Target, a DUF3861 family protein from Pseudomonadota: MREHRYRITLEHLATASEGQTLHEPIRFEAGNHDDLFGIIARLRGNGQFDSDTSAQLALGLKLFSEVMLKNRQHPLFEEIQPALRAFIMKLKSQGKPAAQ

Starting minibinder, 93 residues: QDLFDHAEEFDRVAERLRERADRYERDGDDEDAERLRRAARRLDSVLKDIMYFLFSMDNDGEDGEEGRRIMRYLERRVDEMAPVLPFARAALQ

The predicted pose of the binder on its target:
């Protein structure tokens, strides 16, 4: 499979409650058929969300959908798949130039 | 016909073909088992291409110029499966 490969690092910057200790970073590798950096840039350019929200939305959608696509037969995804498809279609249509 | 509907059909048919192939293999009929496994692999290949297109955010969708070009390619891939689907359905039903 030809795909982009990424390393994602999650750093716990602050706790919601006093007295809790920060977790150690989590690192993992993920492949994706899309160029995630390009998608983040496009969503940031749409102006619908601020910069961090756009990155968060794009990354969350693509990481989730790639897991789903690589595990098509898993029943966990059966109900959500059509809804996720519809959401992605809507998001892509909002990024298009006006047709006429 | 909706590409998503094609993908769902291909998924169901490929699964049943693999189940039938397992049965042939247990009975020692390796030639028929391999024929069914080849058909399932062809369906899986087209299914994968369809699903990656539908969930990709690196294209302008089914209505864009790039998206329509990919759609035509995928429709040709689907048409190549036309001879397989009636045979697979009949053999499984």
């Amino acid at each position: 499979m030809r795909e982009h490969r990424y390393r994602i690092t999650l750093e716990h910057l602050a706790t919601a409650s006093e007295g809790q200790t920060l977790h150690e970073p989590i690192r993992f590798e993920a492949g994706n058929h899309d160029d995630l950096f390009g998608i983040i840039a496009r969503l940031r350019g749409n102006g619908q969300f601020d910069s961090d929200t756009s990155a968060q939305l794009a990354l969350g959608l693509k990481l989730f959908s790639e897991v789903m696509l690589k595990n098509r037969q898993h029943p966990l995804f059966e109900e959500i798949q059509p809804a996720l498809r519809a959401f992605i279609m809507k998001l892509k249509s909002q990024g298009k130039p006006a047709a006429q | 016909q909706d590409l998503f509907d094609h993908a769902e059909e291909f998924d169901r048919v490929a699964e049943r073909l693999r189940e039938r192939a397992d049965r042939y293999e247990r009975d020692g009929d390796d030639e028929d088992a391999e024929r069914l496994r080849r058909a399932a692999r062809r369906l899986d290949s087209v299914l994968k291409d369809i699903m990656y297109f539908l969930f990709s955010m690196d294209n302008d969708g089914e209505d864009g110029e790039e998206g329509r070009r990919i759609m035509r390619y995928l429709e040709r891939r689907v048409d190549e499966m036309a001879p397989v689907l009636p045979f697979a359905r009949a053999a499984l039903q």

The site combined a largely nonpolar helical surface of the target (Ile39, Met68, Leu69, Leu84, Ile88) with polar and charged residues including Asp34, Arg42, Arg72, Gln73, Gln81 and Lys92. The binder met it with helix 1, helix 2 and the following loop. All structures, and all gains, losses and neutral effects, were computational estimates rather than measurements. Each variant changed only the binder and was built on, and compared with, the running best.

## Variant 1

In Y52F/F55P/D60W, Tyr52 had rested on target Met1, His33 and Leu69, Phe55 on a patch including Met68, Leu84 and Ile88, and Asp60 had grazed Lys96. Predicted target binding was greatly diminished. No reliable pose emerged. Proline may have disrupted helix 2 while removing the aromatic ring, although its effect was not isolated.

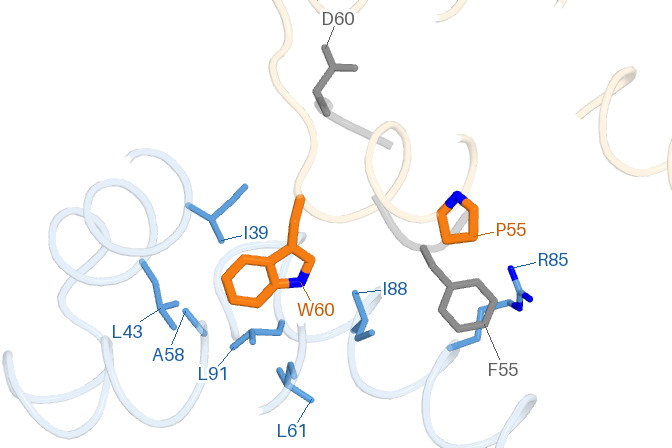
F55P and D60W (old side chains gray, new orange) with target residues in blue, including Ile39, Leu61 and Ile88. Here and below, any dashes link polar atoms that lie close in one sampled model; the description keeps to bonds found in a majority of the models.

## Variant 2

S56N altered a loop serine that hydrogen-bonded to target Asp34 and, through the backbone, Lys92. The variant showed reduced predicted binding. It could not be placed confidently, suggesting that the larger amide fitted poorly where a small hydroxyl had sat.

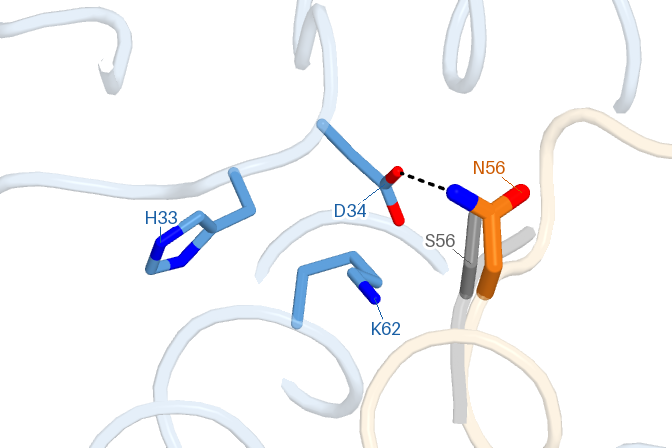
S56N with target His33, Asp34 and Lys62.

## Variant 3

Before F4Y/E15L/F53E, Phe4 lay against target Gln81, while Glu15 and Phe53 only brushed Gln73 and Lys92, respectively. The changes left the modelled hold about as it was and were not kept. Tyr4 hydrogen-bonded to target Gln81 and contacted Arg85, perhaps merely replacing bonds to water; the other two positions stayed peripheral.

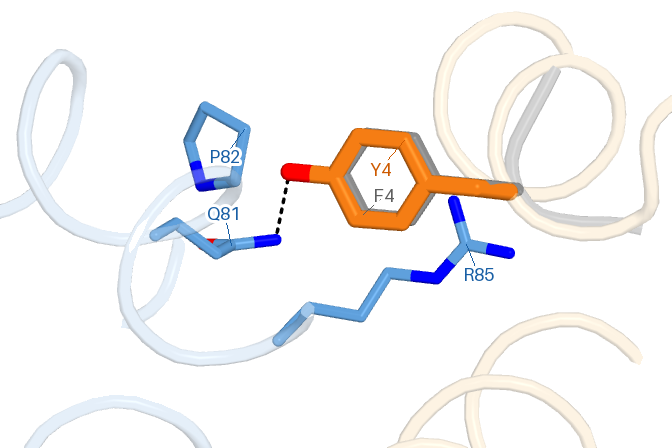
F4Y with target Gln81, Pro82 and Arg85.

## Variant 4

F55I replaced the helix 2 ring nestled among target Met68, Leu69, Gln81, Leu84, Arg85 and Ile88. It was expected to weaken binding. No dependable complex was obtained. Isoleucine is also nonpolar, but its shorter, branched side chain probably could not fill the same space.

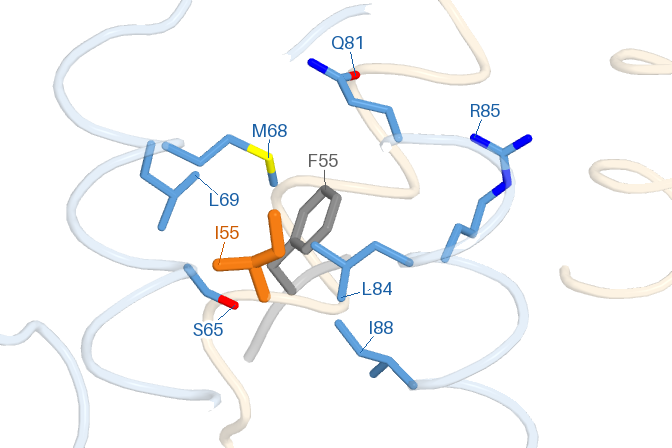
F55I with target Met68, Leu69, Leu84 and Ile88.

## Variant 5

L54M changed a helix 2 leucine at the fringe of target Arg85 and Lys92. Put simply, the binder was predicted to stick much as before, and the change was dropped. Met54 also grazed target Ile88, apparently adding little, while binder Asp58 lost its salt bridge to target Arg42.

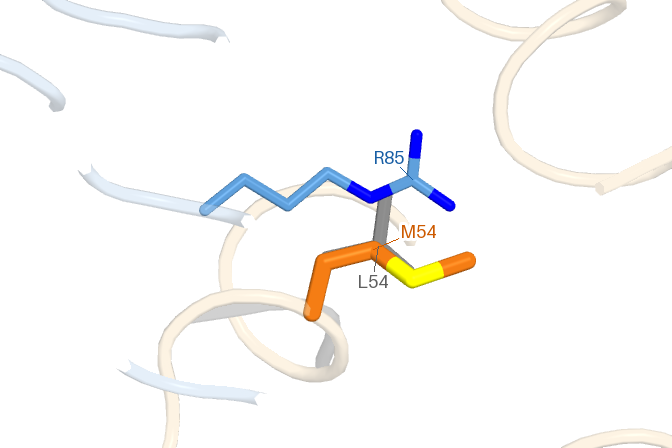
L54M with target Arg85.

## Variant 6

E8R/E15R reversed two helix 1 charges; Glu8 had no stable partner and Glu15 scarcely reached target Gln73. Here computed binding rose sharply, and the variant became the running best. Arg8 hydrogen-bonded to the backbone of target Glu78 and lay against Pro82, whereas Arg15 made no lasting contact. This pointed to Arg8, a long, positive donor beside an acidic residue, although neither change was tested alone.

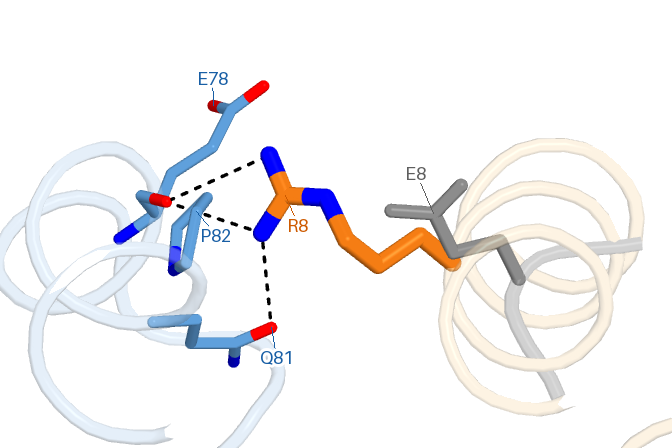
E8R with target Glu78, Gln81 and Pro82.

## Variant 7

In R18T/L47F/M57Q, Arg18 had brushed target Gln73, Leu47 had leaned on Arg72, and Met57 had sat among Ile39, Leu61, Lys62 and Leu91. Predicted binding was much diminished, with no reliable pose. Placing a polar amide in the largely nonpolar surroundings of Met57 was a plausible, unproven cause.

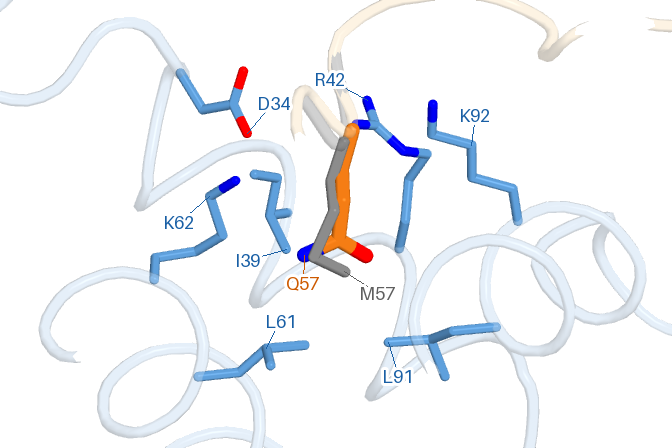
M57Q with target Ile39, Leu61, Lys62 and Leu91.

## Variant 8

R18L/K48R changed residues in marginal contact with target Gln73 and Arg72, respectively. The variant showed essentially unchanged predicted binding and was set aside. Leu18 had no steady partner and Arg48 only skimmed target Met1 and Arg72, consistent with peripheral roles.

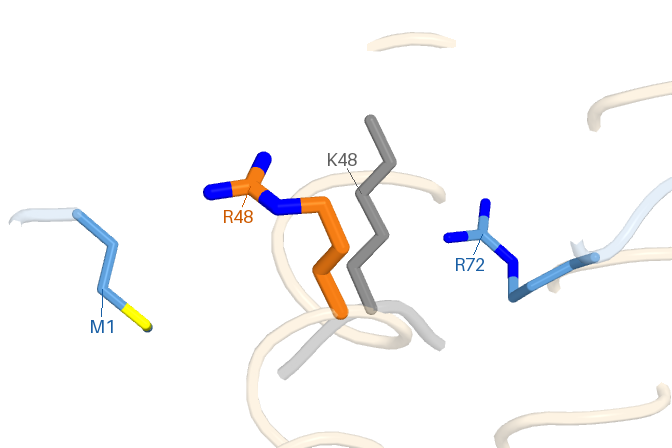
K48R with target Met1 and Arg72.

## Variant 9

M51I/S56V replaced a methionine touching target Leu69 and the serine bonded to Asp34 and Lys92. It left the modelled hold far looser and the pose uncertain. Valine cannot supply serine's side-chain hydrogen bond, though branching at position 51 may also have hurt.

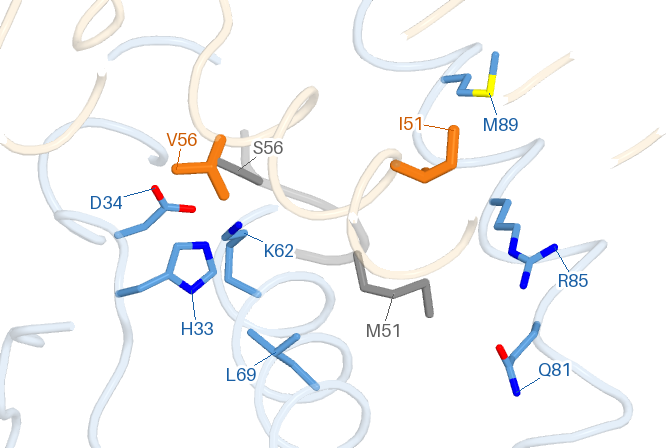
S56V and M51I with target Asp34, Lys62 and Leu69.

## Variant 10

R8A/D11P/D58P removed the arginine bonded to target Glu78 and aspartates paired with target Arg72 and Arg42. It was expected to weaken binding severely. No trustworthy complex resulted; lost polar contacts and proline's constraints on helix 1 and the loop could each have contributed.

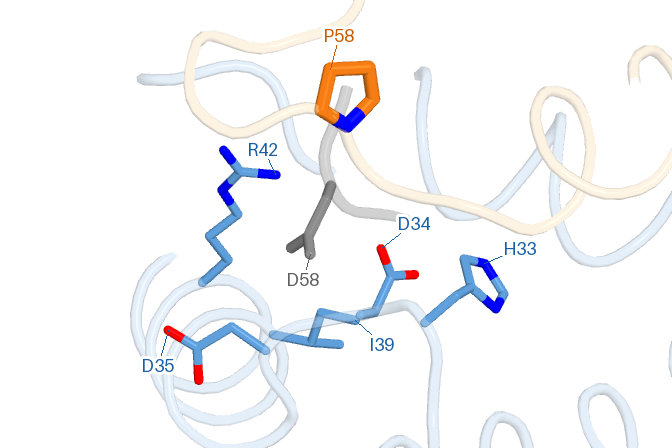
D58P with target Asp34, Asp35 and Arg42.

## Variant 11

Before R8K/Y52R/D58M, Arg8 engaged target Glu78 and Pro82, Tyr52 covered Met1, His33 and Leu69, and Asp58 bonded to Arg42 and the Asp35 backbone. The binder was predicted to stick far less tightly. Its placement was unresolved. Any relief of repulsion between binder Asp58 and nearby target Asp34 was apparently outweighed by the combined losses.

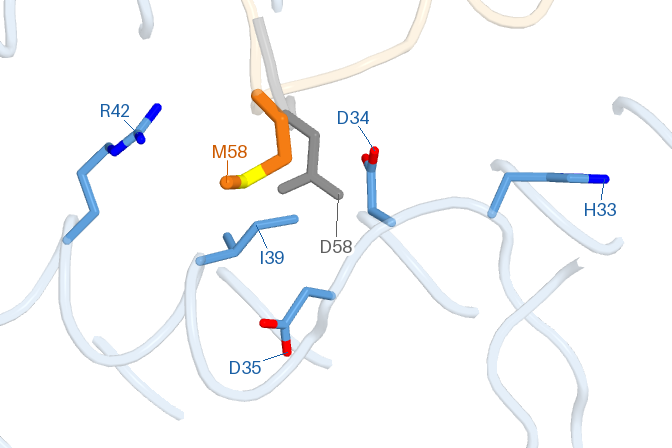
D58M with target Asp34, Asp35 and Arg42.

## Variant 12

D2A/Y52A/D58P removed salt-bridge partners of target Arg85 and Arg42, together with the ring against target His33 and Leu69. Here computed binding fell steeply. Without a credible pose, the loss could not be apportioned among charge pairing, packing and loop shape.

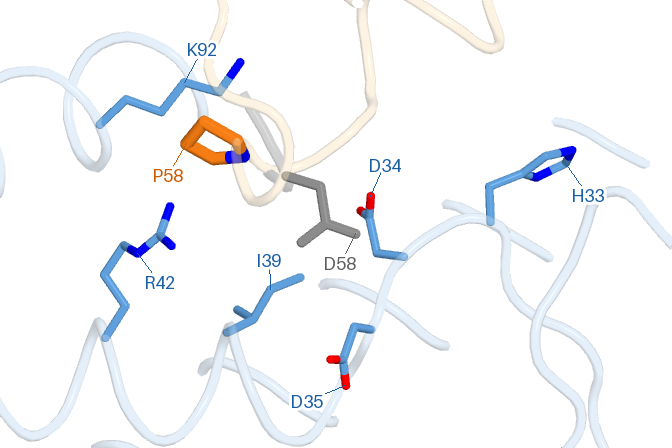
D58P with target His33, Asp34, Asp35 and Arg42.

## Variant 13

Y52R alone exchanged the tyrosine lying on target Met1, His33 and Leu69. Predicted target binding was diminished. Arg52 still touched target His33 and gained a backbone hydrogen bond to it, but lost Met1 and Leu69, which probably suited an aromatic ring better. The larger drop in variant 11 suggested a further cost from R8K, D58M or both.

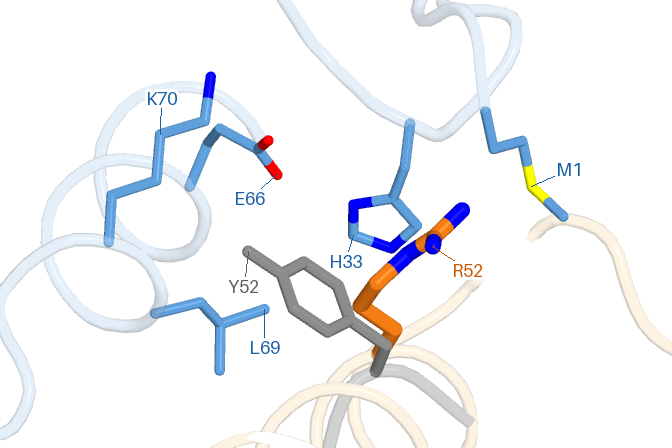
Y52R with target Met1, His33 and Leu69.

## Variant 14

A14Y enlarged a helix 1 alanine that had no persistent target contact. The variant showed improved predicted binding and became the running best. Tyr14 reached target Gln73, probably helping by extending the interface. Binder Leu54 and Phe55 also gained contact with target Arg85 and Gln81, respectively, while binder Asp2 lost its bridge to Arg85.

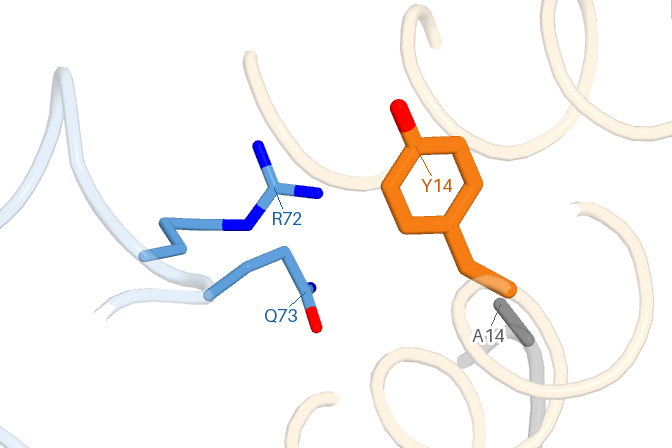
A14Y with target Arg72 and Gln73.

## Variant 15

In Y14I/L47S/E75Q, Tyr14 had rested on target Gln73 and Leu47 on Arg72; Glu75, in helix 3, had no stable target partner. The changes left the modelled hold tighter, and all were carried forward. Ile14 kept the Gln73 contact, so a ring seemed unnecessary, and Ser47 hydrogen-bonded to Arg72. Binder Asp2 and Arg12 formed salt bridges with target Arg85 and Glu78, while binder Arg15 traded a hydrogen bond to Gln73 for packing, and Phe55 lost target Gln81. Better polar pairing may explain the gain, but no single change could be credited.

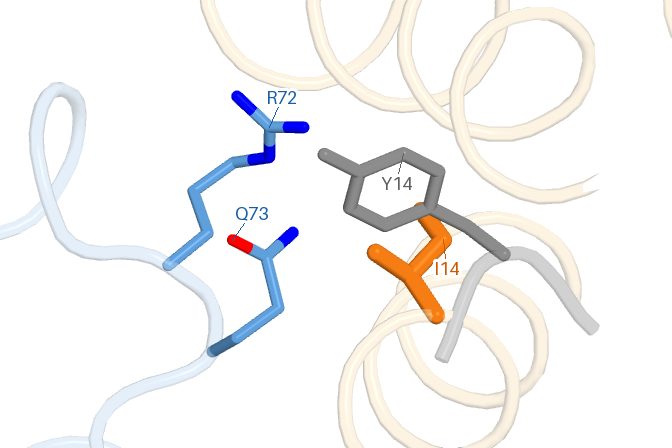
Y14I with target Arg72 and Gln73.

## Variant 16

Before F4I/R8E/K48H, Phe4 covered target Gln81, Pro82 and Arg85, Arg8 bonded to Glu78 and Gln81, and Lys48 grazed Arg72. The combination was expected to weaken binding greatly. Ile4 retained only Arg85, Glu8 had no steady contact, and His48 met target Met1; binder Asp2 also lost its salt bridge. Reduced packing and repulsion from target Glu78 were likely causes, the latter consistent with variant 6.

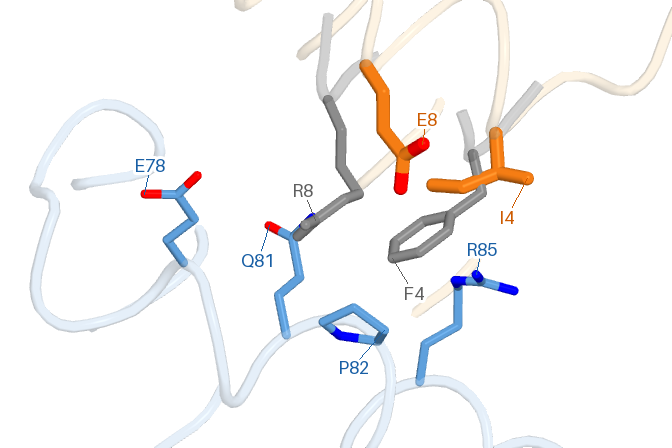
F4I and R8E with target Glu78, Gln81, Pro82 and Arg85.

## Overall best and target preferences

Variant 15 ranked highest. It differed from the start by E8R/A14I/E15R/L47S/E75Q, with far better predicted binding and a confidently modelled interface.

Final sequence: QDLFDHAREFDRVIRRLRERADRYERDGDDEDAERLRRAARRLDSVSKDIMYFLFSMDNDGEDGEEGRRIMRYLQRRVDEMAPVLPFARAALQ

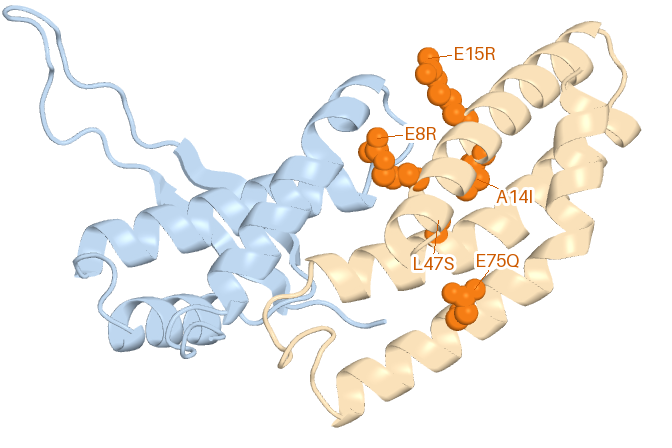
The final complex, with the target pale blue, the binder pale orange and side chains differing from the start as orange spheres.

The predictions favored aromatic residues on binder helix 2: Phe55 against target Met68, Leu69, Leu84 and Ile88, and Tyr52 against His33 and Leu69. In the loop they favored a small hydroxyl, Ser56, facing target Asp34. Single changes supported these three preferences. Nonpolar Met57 near target Ile39 and Leu91, and acidic Asp58 opposite Arg42, were supported only by contacts and combined changes.

Around this core, the better-ranked binders offered arginine at position 8 toward target Glu78, a side chain bulkier than alanine at 14 against target Gln73, and Asp11, Asp44 and Ser47 around target Arg72. Binder positions 18, 48, 53 and 54 appeared more tolerant. The predictions argued against replacing the rings at 52 and 55 with nonaromatic side chains or enlarging Ser56 and, less directly, against an acid at 8, a polar residue at 57 or proline within the interface.